Mutating an antibody Fv against YqfC

The target is sporulation protein YqfC from Clostridium: MVKKSSVKEKVTEKLSLPKDIVLNMPNIKILGDKEVLIENHGGIIEYTADVVKLKSSLGEILIKGEGFQIKDISEDDIYILGKIDSLGFIK

The starting Fv, with its heavy chain (HC) and light chain (LC) each numbered sequentially: VH: QVQLLESGAELARPGASVKLSCKASGYTYTSKAFQWVRQRPGQGLEWIGAIWPGDGDTRYSQKFKGKATLTADTSSSTASMQLSSLASEDSAVYYCARTYKSREYWGQGTSVTVSS VL: DIQMTQSPSSLSASLGGKVTITCKANQDISFLLAWYQHKPGKGPRLLIYYASRLSSGISSRFSGSGSGRDYSFSISNLEPEDAATYYCLQLLTLPRTFGGGTKLEIK

The two are predicted to dock like this:
Amino acid sequence: MVKKSSVKEKVTEKLSLPKDIVLNMPNIKILGDKEVLIENHGGIIEYTADVVKLKSSLGEILIKGEGFQIKDISEDDIYILGKIDSLGFIK
Amino acid sequence: QVQLLESGAELARPGASVKLSCKASGYTYTSKAFQWVRQRPGQGLEWIGAIWPGDGDTRYSQKFKGKATLTADTSSSTASMQLSSLASEDSAVYYCARTYKSREYWGQGTSVTVSS
Amino acid sequence: DIQMTQSPSSLSASLGGKVTITCKANQDISFLLAWYQHKPGKGPRLLIYYASRLSSGISSRFSGSGSGRDYSFSISNLEPEDAATYYCLQLLTLPRTFGGGTKLEIK
């Protein structure tokens, strides 16, 4: 029962990675082709039922698909349901 | 103890340029943009644009393209907005904003007055 | 660009009462809407994000609701400090766009 932020900090310490780099990188979790959670994004650039564009420290995250709906959202994280056709970084 | 501190009031003549600044303090590294908003006297809030300091990416409201130029310096945690070819309609209070750790912070506002 | 139509432009209400203001977008914005309070001499303050989520430290007297193109914002149990101008802001696309604002006076 470890919270996402708690686990992230513990992994960072064990791997001896710079904490600010790891904690500020986007973390993307995909369940099949139906759900995606994006942590530490830099803000929503565009959101439609077919396209989601987010800023990140690694470039723009572009998700294409169908029927996108936000399941949950915070200032730093977004959880999207829908059919995912592609996900990539545009630099 | 996170805060955004904006530069001081500006008095300018028509046709001049001014450069406003917004310094973030108490932040660690973040991928969030500095955003700029203004309010003219007797008017509502207007979104001007945003800058992501990491890669220098900028986005502007169409109204402010050619009027506002956004820059950022990550080493000093400062965003700047240059307003060019000032006219009386540019007289306003200008605000900067930035989200940090799921909270949105705003500067205190910078007054710009354009008069002949 | 997405246009936000906010109404009413002004209203007066009594202490302890409730007010509701609305914003309508010219397209579906999928709950990607925030509500702000703005008082003279201060920066705007985020109250509600994602249509209904209270920002950190914001009183539960503030609430938001809506879907699609139509969104509402309410203040219950009005206090003198609630006198301000309130704005919606769409968060769906860039550029961001504010509603025209609602000036609230407390009598």
């Amino acid at each position: 029962m470890v919270k996402k932020s708690s686990v992230k900090e513990k992994v960072t310490e064990k791997l001896s990675l710079p904490k600010d780099i790891v904690l500020n990188m986007p973390n993307i979790k995909i369940l099949g082709d139906k759900e995606v959670l994006i942590e530490n994004h830099g803000g929503i650039i565009e959101y439609t039922a077919d396209v989601v564009k987010l800023k990140s420290s690694l470039g723009e995250i572009l998700i294409k698909g169908e029927g996108f709906q936000i399941k949950d959202i915070s200032e730093d994280d977004i959880y999207i349901l829908g059919k995912i056709d592609s996900l990539g970084f545009i630099k | 103890q996170v805060q955004l501190l904006e530069s001081g009031a500006e008095l300018a003549r028509p046709g001049a340029s001014v450069k406003l600044s917004c310094k973030a303090s108490g932040y660690t590294y973040t991928s969030k943009a500095f955003q700029w908003v203004r309010q003219r006297p007797g008017q509502g809030l207007e979104w001007i644009g945003a800058i992501w300091p990491g890669d220098g990416d900028t986005r502007y409201s169409q109204k402010f393209k050619g009027k506002a130029t956004l820059t950022a310096d990550t080493s000093s945690s400062t965003a700047s907005m240059q307003l060019s070819s000032l006219a009386s309609e540019d007289s306003a209070v200008y605000y900067c904003a930035r989200t940090y750790k799921s909270r949105e912070y705003w500067g205190q506002g910078t007054s710009v007055t354009v008069s002949s | 660009d997405i246009q936000m139509t906010q109404s009413p432009s002004s209203l007066s209400a009594s202490l302890g009462g409730k007010v509701t203001i609305t914003c309508k977008a010219n397209q579906d914005i999928s709950f990607l809407l925030a509500w702000y309070q703005h008082k003279p001499g201060k920066g705007p303050r985020l109250l509600i994000y994602y249509a209904s989520r209270l920002s950190s430290g914001i009183s539960s007297r503030f609430s938001g609701s809506g879907s699609g193109r139509d969104y509402s914002f309410s203040i219950s149990n009005l206090e003198p400090e609630d006198a301000a101008t309130y704005y919606c802001l769409q968060l769906l696309t860039l550029p961001r766009t504010f509603g025209g604002g609602t000036k609230l006076e407390i009598k």

All structures and binding effects here are model predictions, and experiments might show something different.

Trial 1. HC K32 forms a salt bridge with target D76, hydrogen-bonds to the backbones of H41 and E75, and rests against G42. How does HC K32→M fare?

Result: The modelled interface deteriorates, and the starting design remains the reference, the best so far. The variant cannot be placed reliably. Methionine is long like lysine but lacks the charged amino group that probably anchors this acidic patch.

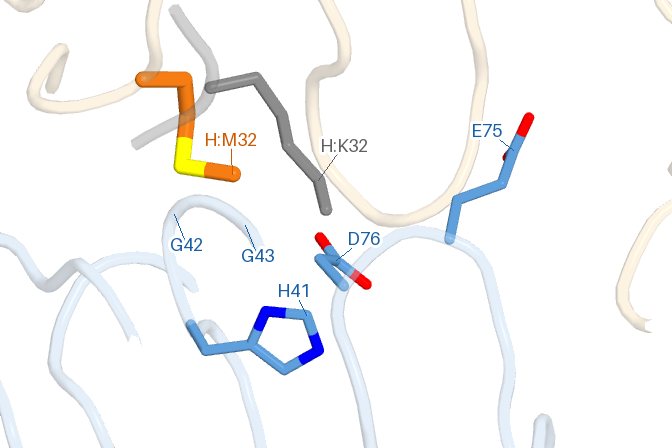
HC K32→M, with the old side chain gray, the new one orange, and target residues including H41, E75 and D76 blue. Each close-up shows one of several predicted models, with close polar atoms joined by dashes; the discussion ignores those that don't recur across predictions.

Trial 2. HC R59 pairs its positive charge with target E60. What follows from HC R59→Y?

Result: The design ranks far lower, with no dependable pose. Losing the salt bridge may also leave repulsion between target E60 and nearby HC D57 uncompensated.

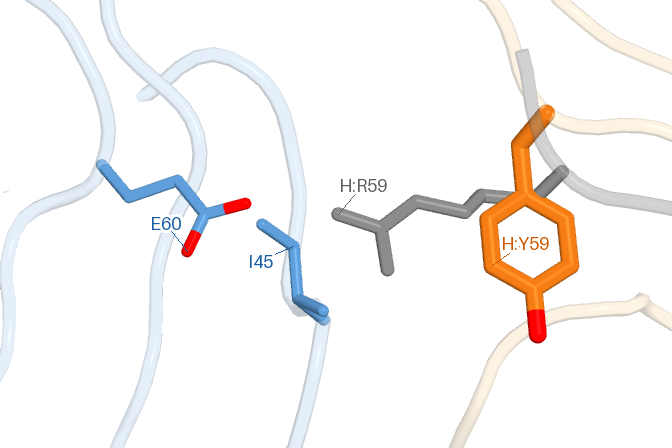
HC R59→Y beside target I45 and E60.

Trial 3. In CDR-L3, LC L92 and L94 lie against target Y47 and I45 respectively, each also making a backbone-to-backbone hydrogen bond with its partner. What does LC L92→S/L94→G do?

Result: The modelled interface deteriorates sharply, and its geometry becomes uncertain. Lost packing or glycine's flexibility could unsettle the pairing with the target strand, but neither mutation can be blamed individually.

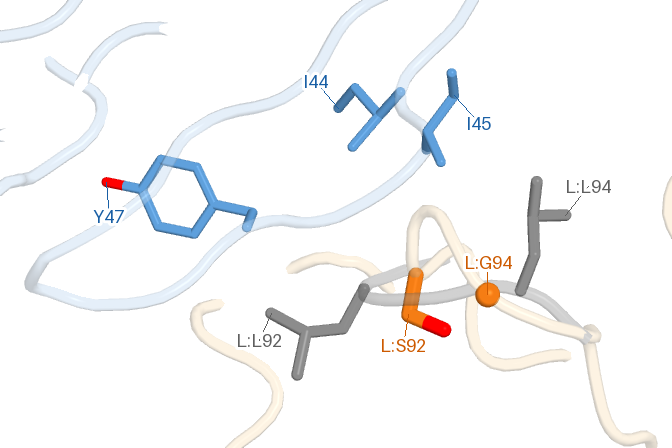
LC L92→S/L94→G laid onto the reference pose, with target I44, I45 and Y47.

Trial 4. HC W52 hydrogen-bonds to the backbone of target G42 and leans on K55, while LC Y50 contacts target I70 and I73. Where does HC W52→Y/LC Y50→D rank?

Result: Far lower, and no clear pose emerges. Tyrosine may not reproduce tryptophan's hydrogen bond, and aspartate would put a charge beside hydrophobic isoleucines. Either could be responsible.

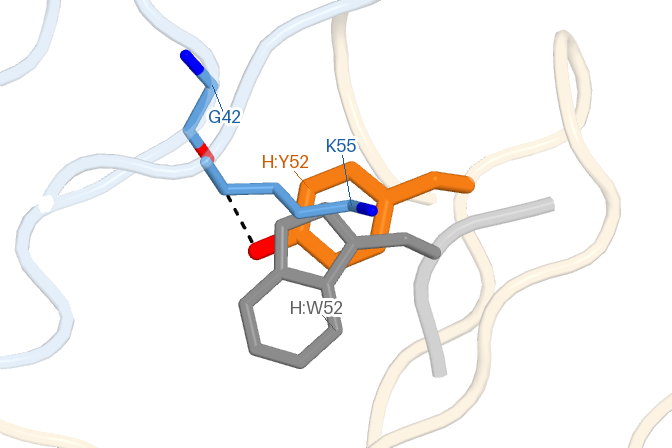
HC W52→Y with target G42 and K55.

Trial 5. LC L91 only grazes target I44. Does LC L91→M make a difference?

Result: The ranking holds about level, so the reference stays. Methionine also just brushes I44, suggesting that neither side chain contributes much. Elsewhere, HC T30 gains a backbone hydrogen bond to target N24, while HC K32 and LC L92 lose their bonds to target E75 and Y47.

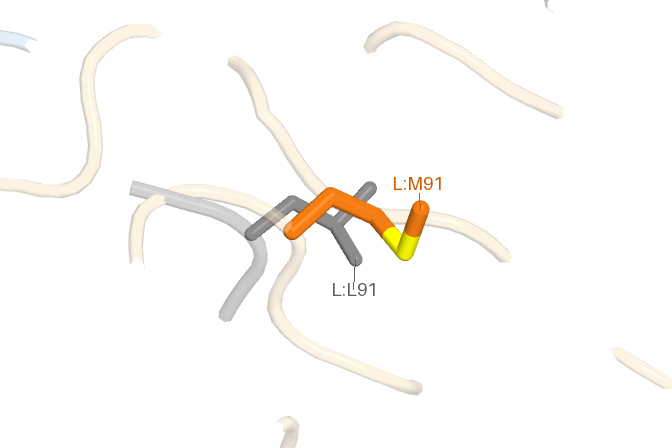
LC L91→M, with no target residue close enough to draw.

Trial 6. HC K32 ties CDR-H1 to target D76 and the backbones of H41 and E75. What happens with HC K32→S?

Result: This variant ranks lower and lacks a trustworthy pose. Neither small, polar serine nor long, nonpolar methionine replaces lysine, so the site probably needs charge as well as reach.

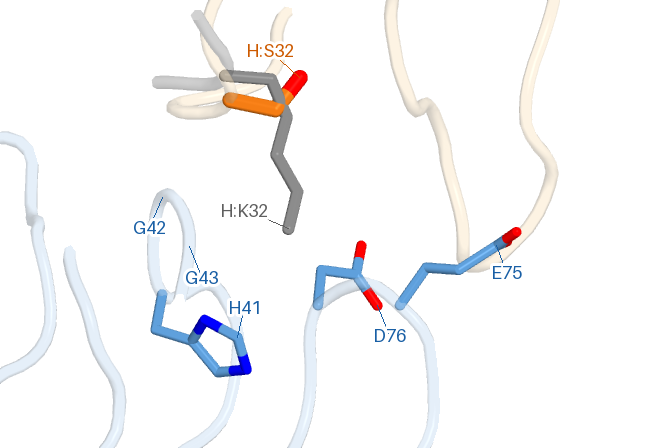
HC K32→S near target H41, G42, E75 and D76.

Trial 7. HC S31 makes only glancing contact with target N40, H41, G42 and S57. How does HC S31→N compare?

Result: The modelled interface improves, and this becomes the reference. Asparagine hydrogen-bonds to the side chain and backbone of target N40 and sits against N24 and S57. Its longer amide apparently reaches partners that serine cannot, outweighing packing lost at HC Y29 and T99.

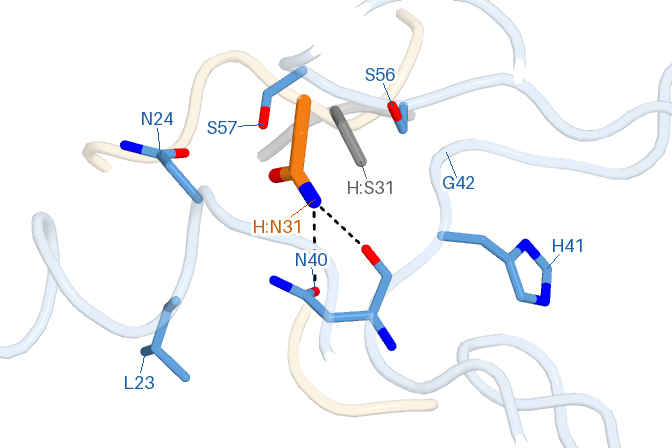
HC S31→N among target N24, N40, H41, G42 and S57.

Trial 8. In CDR-H3, HC S102 hydrogen-bonds to target D76 through both backbone and side chain. What is the effect of HC S102→G?

Result: It ranks about the same and is not kept. Glycine gives up those bonds and merely skims target E75 and D76. New packing of HC Y29 and N31 against target N24 and G42 may compensate.

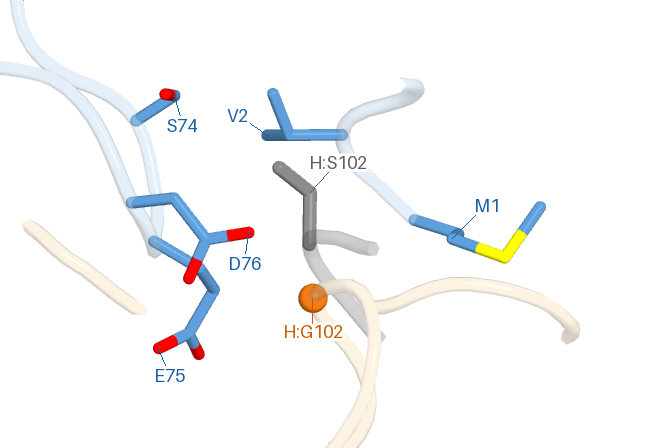
HC S102→G with target S74, E75 and D76.

Trial 9. HC S102 still bonds to target D76, whereas LC F31 has no consistent target contact. What comes of HC S102→G/LC F31→I?

Result: The pair ranks higher, and both mutations enter the reference. The glycine lightly touches target E75, the isoleucine brushes target I73, and HC N31 gains a hydrogen bond to the target's H41 backbone. Since glycine alone is neutral, isoleucine probably helps, by itself or in combination, though its faint contact does not explain how.

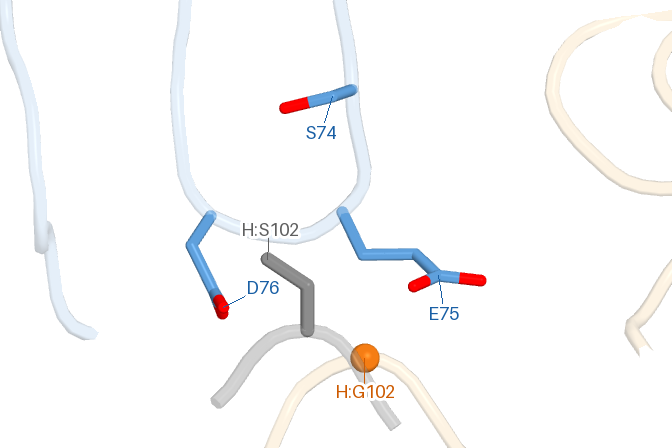
HC S102→G beside target S74, E75 and D76.

Trial 10. HC N31 now hydrogen-bonds to the backbones of target N40 and H41 and rests on G42. How does HC N31→E fare?

Result: A large deterioration of the modelled interface follows. Glutamate contacts target S57 instead, and those bonds vanish. A likely cause is that its carboxylate cannot donate hydrogen bonds to backbone carbonyls.

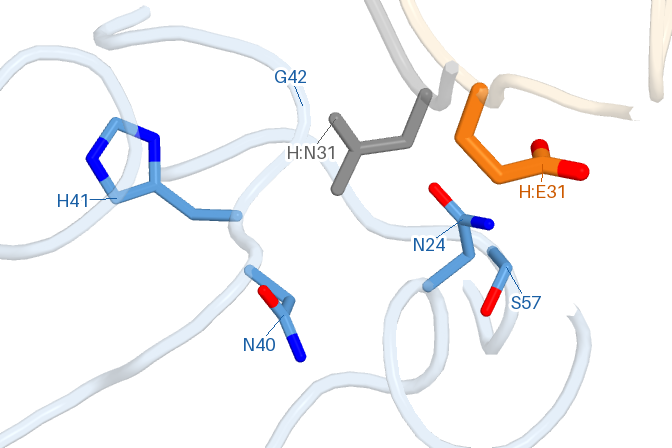
HC N31→E near target N40, H41, G42 and S57.

Trial 11. HC R103 sits in CDR-H3 without any lasting contact to the target. What does HC R103→K do?

Result: The ranking is essentially unchanged, and arginine stays. Lysine makes no steady contact either, as is plausible for a charge-preserving swap outside the contact surface.

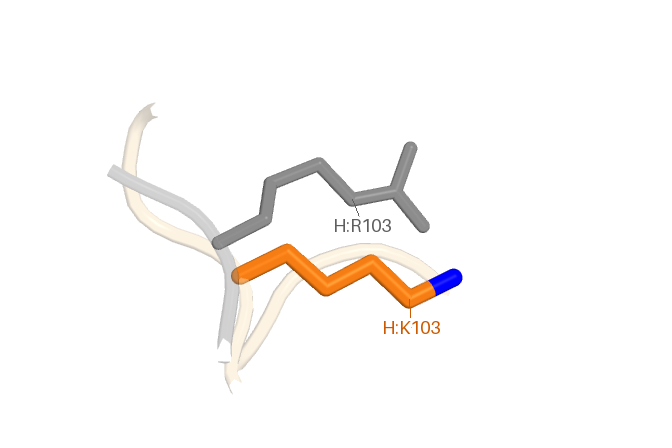
HC R103→K, with no target residue near enough to show.

Trial 12. HC W52 engages target G42 and K55, and LC Y50 now lies against target I73 and S74. What happens with HC W52→H/LC Y50→L?

Result: The design ranks far lower, and its placement is unreliable. Both double replacements of these residues fare badly, suggesting that at least one of the original aromatics matters, without revealing which.

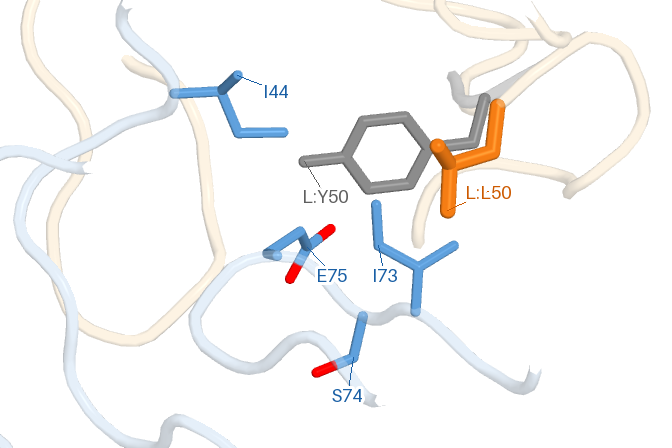
LC Y50→L laid onto the reference pose, with target I44, I73, S74 and E75.

Trial 13. In CDR-H2, HC D55 forms a salt bridge with target K55. How does HC D55→Q compare?

Result: The modelled interface deteriorates. Glutamine finds a hydrogen bond to the backbone of target S57, which seems too little to repay the lost charge pair.

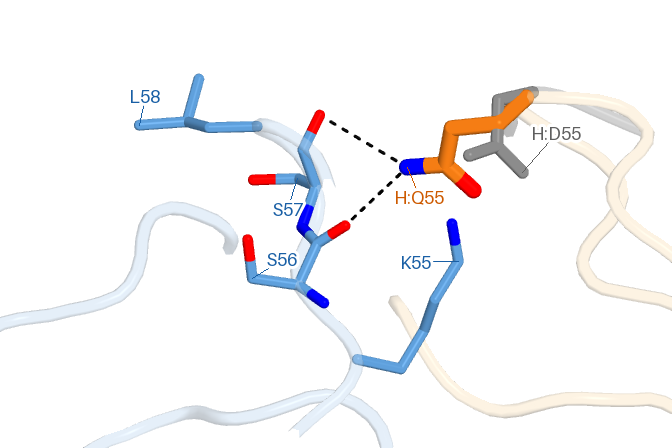
HC D55→Q with target K55, S56, S57 and L58.

Trial 14. The amide of HC N31 bonds to the target backbone at N40 and H41. Where does HC N31→D rank?

Result: Far below the reference. Like glutamate, aspartate loses these bonds and settles against target S57. It is nearly the same size as asparagine, so the cost probably comes from exchanging a hydrogen-bond donor for a negative charge.

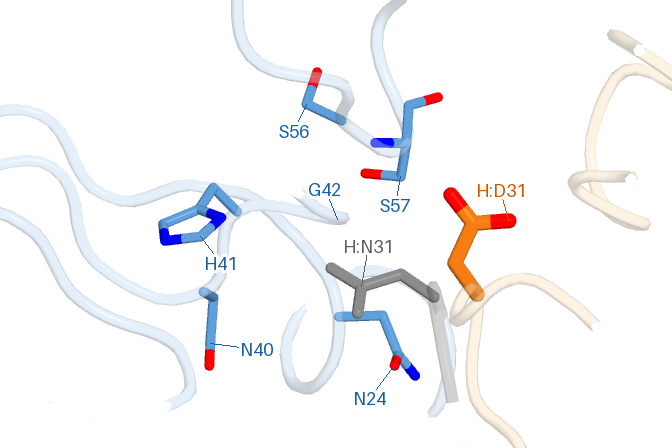
HC N31→D among target N40, H41, G42 and S57.

Trial 15. LC L32 nestles against target I44, Y47 and I70. What follows from LC L32→S?

Result: The modelled interface deteriorates greatly, leaving no well-defined pose. Serine is presumably too short and polar to cover this hydrophobic patch.

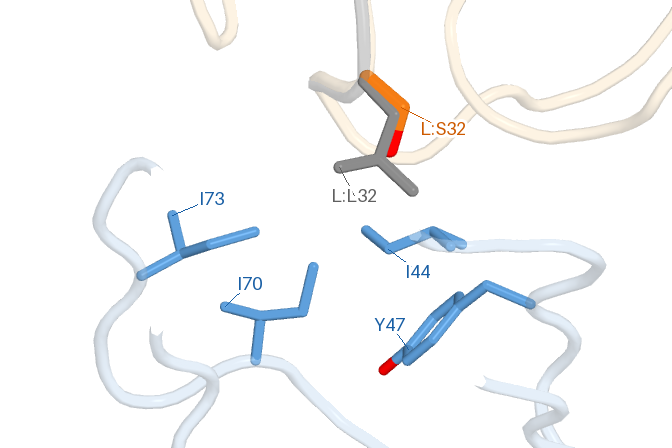
LC L32→S laid onto the reference pose, with target I44, Y47, I70 and I73.

Trial 16. LC L92 both packs against target Y47 and pairs with its backbone. What is the effect of LC L92→A?

Result: The design ranks far higher and becomes the reference. Alanine keeps the backbone bond without the packing. Elsewhere, HC N31 gains a hydrogen bond to target N40, LC Y50 gains one to the target's S74 backbone, and HC K32 packs against target E75, although HC Y29 and LC Y49 lose contacts. A smaller side chain may let the Fv seat better. This hints that trial 3 suffers from the glycine or from serine's polarity, more than from lost bulk at LC 92.

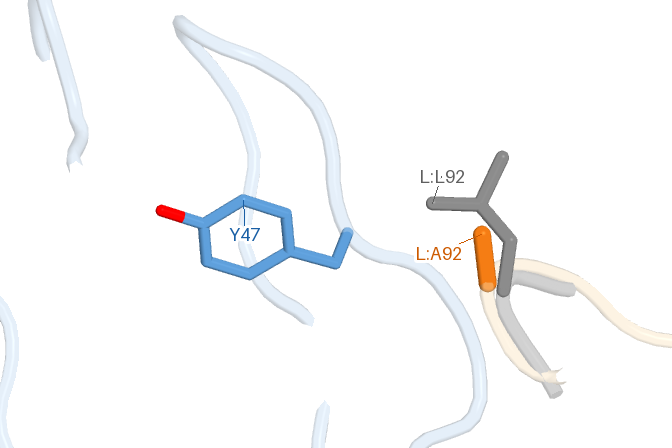
LC L92→A beside target Y47.

Trial 17. LC T93 rests against target E46. Does LC T93→V make a difference?

Result: The ranking hardly moves, and threonine is retained. Similarly shaped valine makes the same contact, so the hydroxyl appears dispensable.

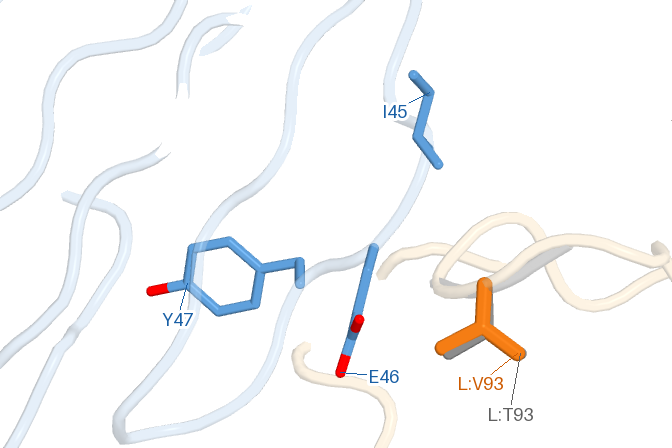
LC T93→V with target I45, E46 and Y47.

Trial 18. LC S30 contacts target Y47, and LC L32 covers target I44, Y47 and I70. How does LC S30→L/L32→F fare?

Result: It ranks far lower. Both positions keep their partners, with leucine adding target T48 and phenylalanine target I73, but HC N31 loses its hydrogen bond to the target's N40 side chain. The added bulk may shift the Fv unfavorably despite the extra contacts. The two mutations' effects cannot be separated.

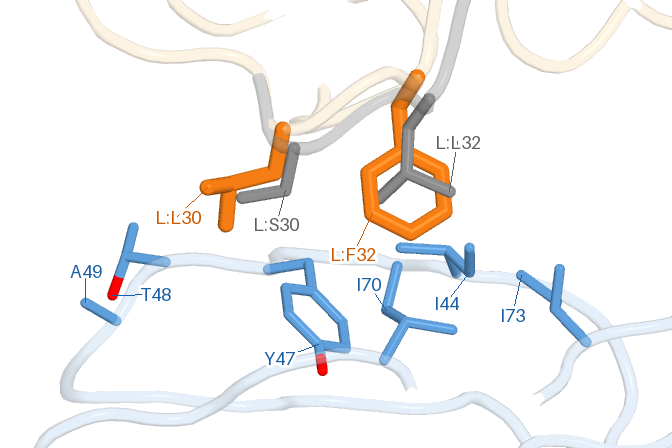
LC S30→L/L32→F near target I44, Y47, T48, I70 and I73.

The best design is the reference from trial 16, carrying HC S31→N/S102→G and LC F31→I/L92→A. It ranks far higher than the start, and its interface is predicted with confidence. Its sequence is: VH: QVQLLESGAELARPGASVKLSCKASGYTYTNKAFQWVRQRPGQGLEWIGAIWPGDGDTRYSQKFKGKATLTADTSSSTASMQLSSLASEDSAVYYCARTYKGREYWGQGTSVTVSS VL: DIQMTQSPSSLSASLGGKVTITCKANQDISILLAWYQHKPGKGPRLLIYYASRLSSGISSRFSGSGSGRDYSFSISNLEPEDAATYYCLQLATLPRTFGGGTKLEIK

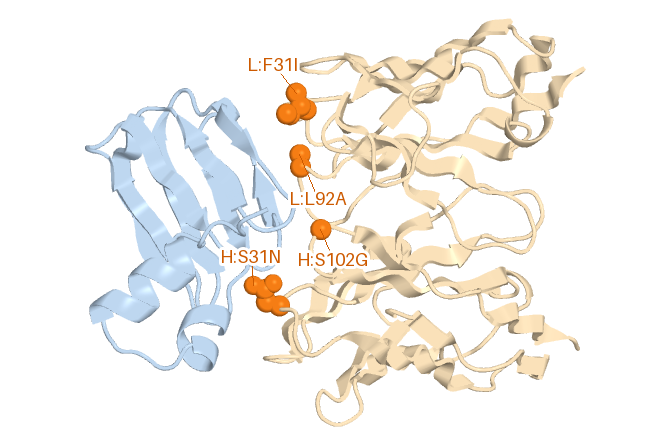
The whole final complex, with the target pale blue, the binder pale orange, and side chains that differ from the start as orange spheres.

On the heavy chain, the predictions favor matched polar chemistry: a neutral amide at HC 31 for target N40 and H41, lysine at HC 32 for target D76, and an acid at HC 55 for target K55. Arginine is preferred to tyrosine at HC 59, although in the final model it lies against target I45 without the E60 salt bridge. HC W52 and LC Y50, tested only together, are best kept.

On the light chain, they favor leucine at LC 32 over target I44, Y47 and I70, and backbone pairing of LC 92 and 94 with target Y47 and I45, using alanine and leucine respectively. Isoleucine at LC 31 appears useful alongside glycine at HC 102. The changes predicted to be costly are acids at HC 31, removing the charges at HC 32, 55 or 59, serine at LC 32, serine with glycine at LC 92 and 94, and enlarging LC 30 and 32 together.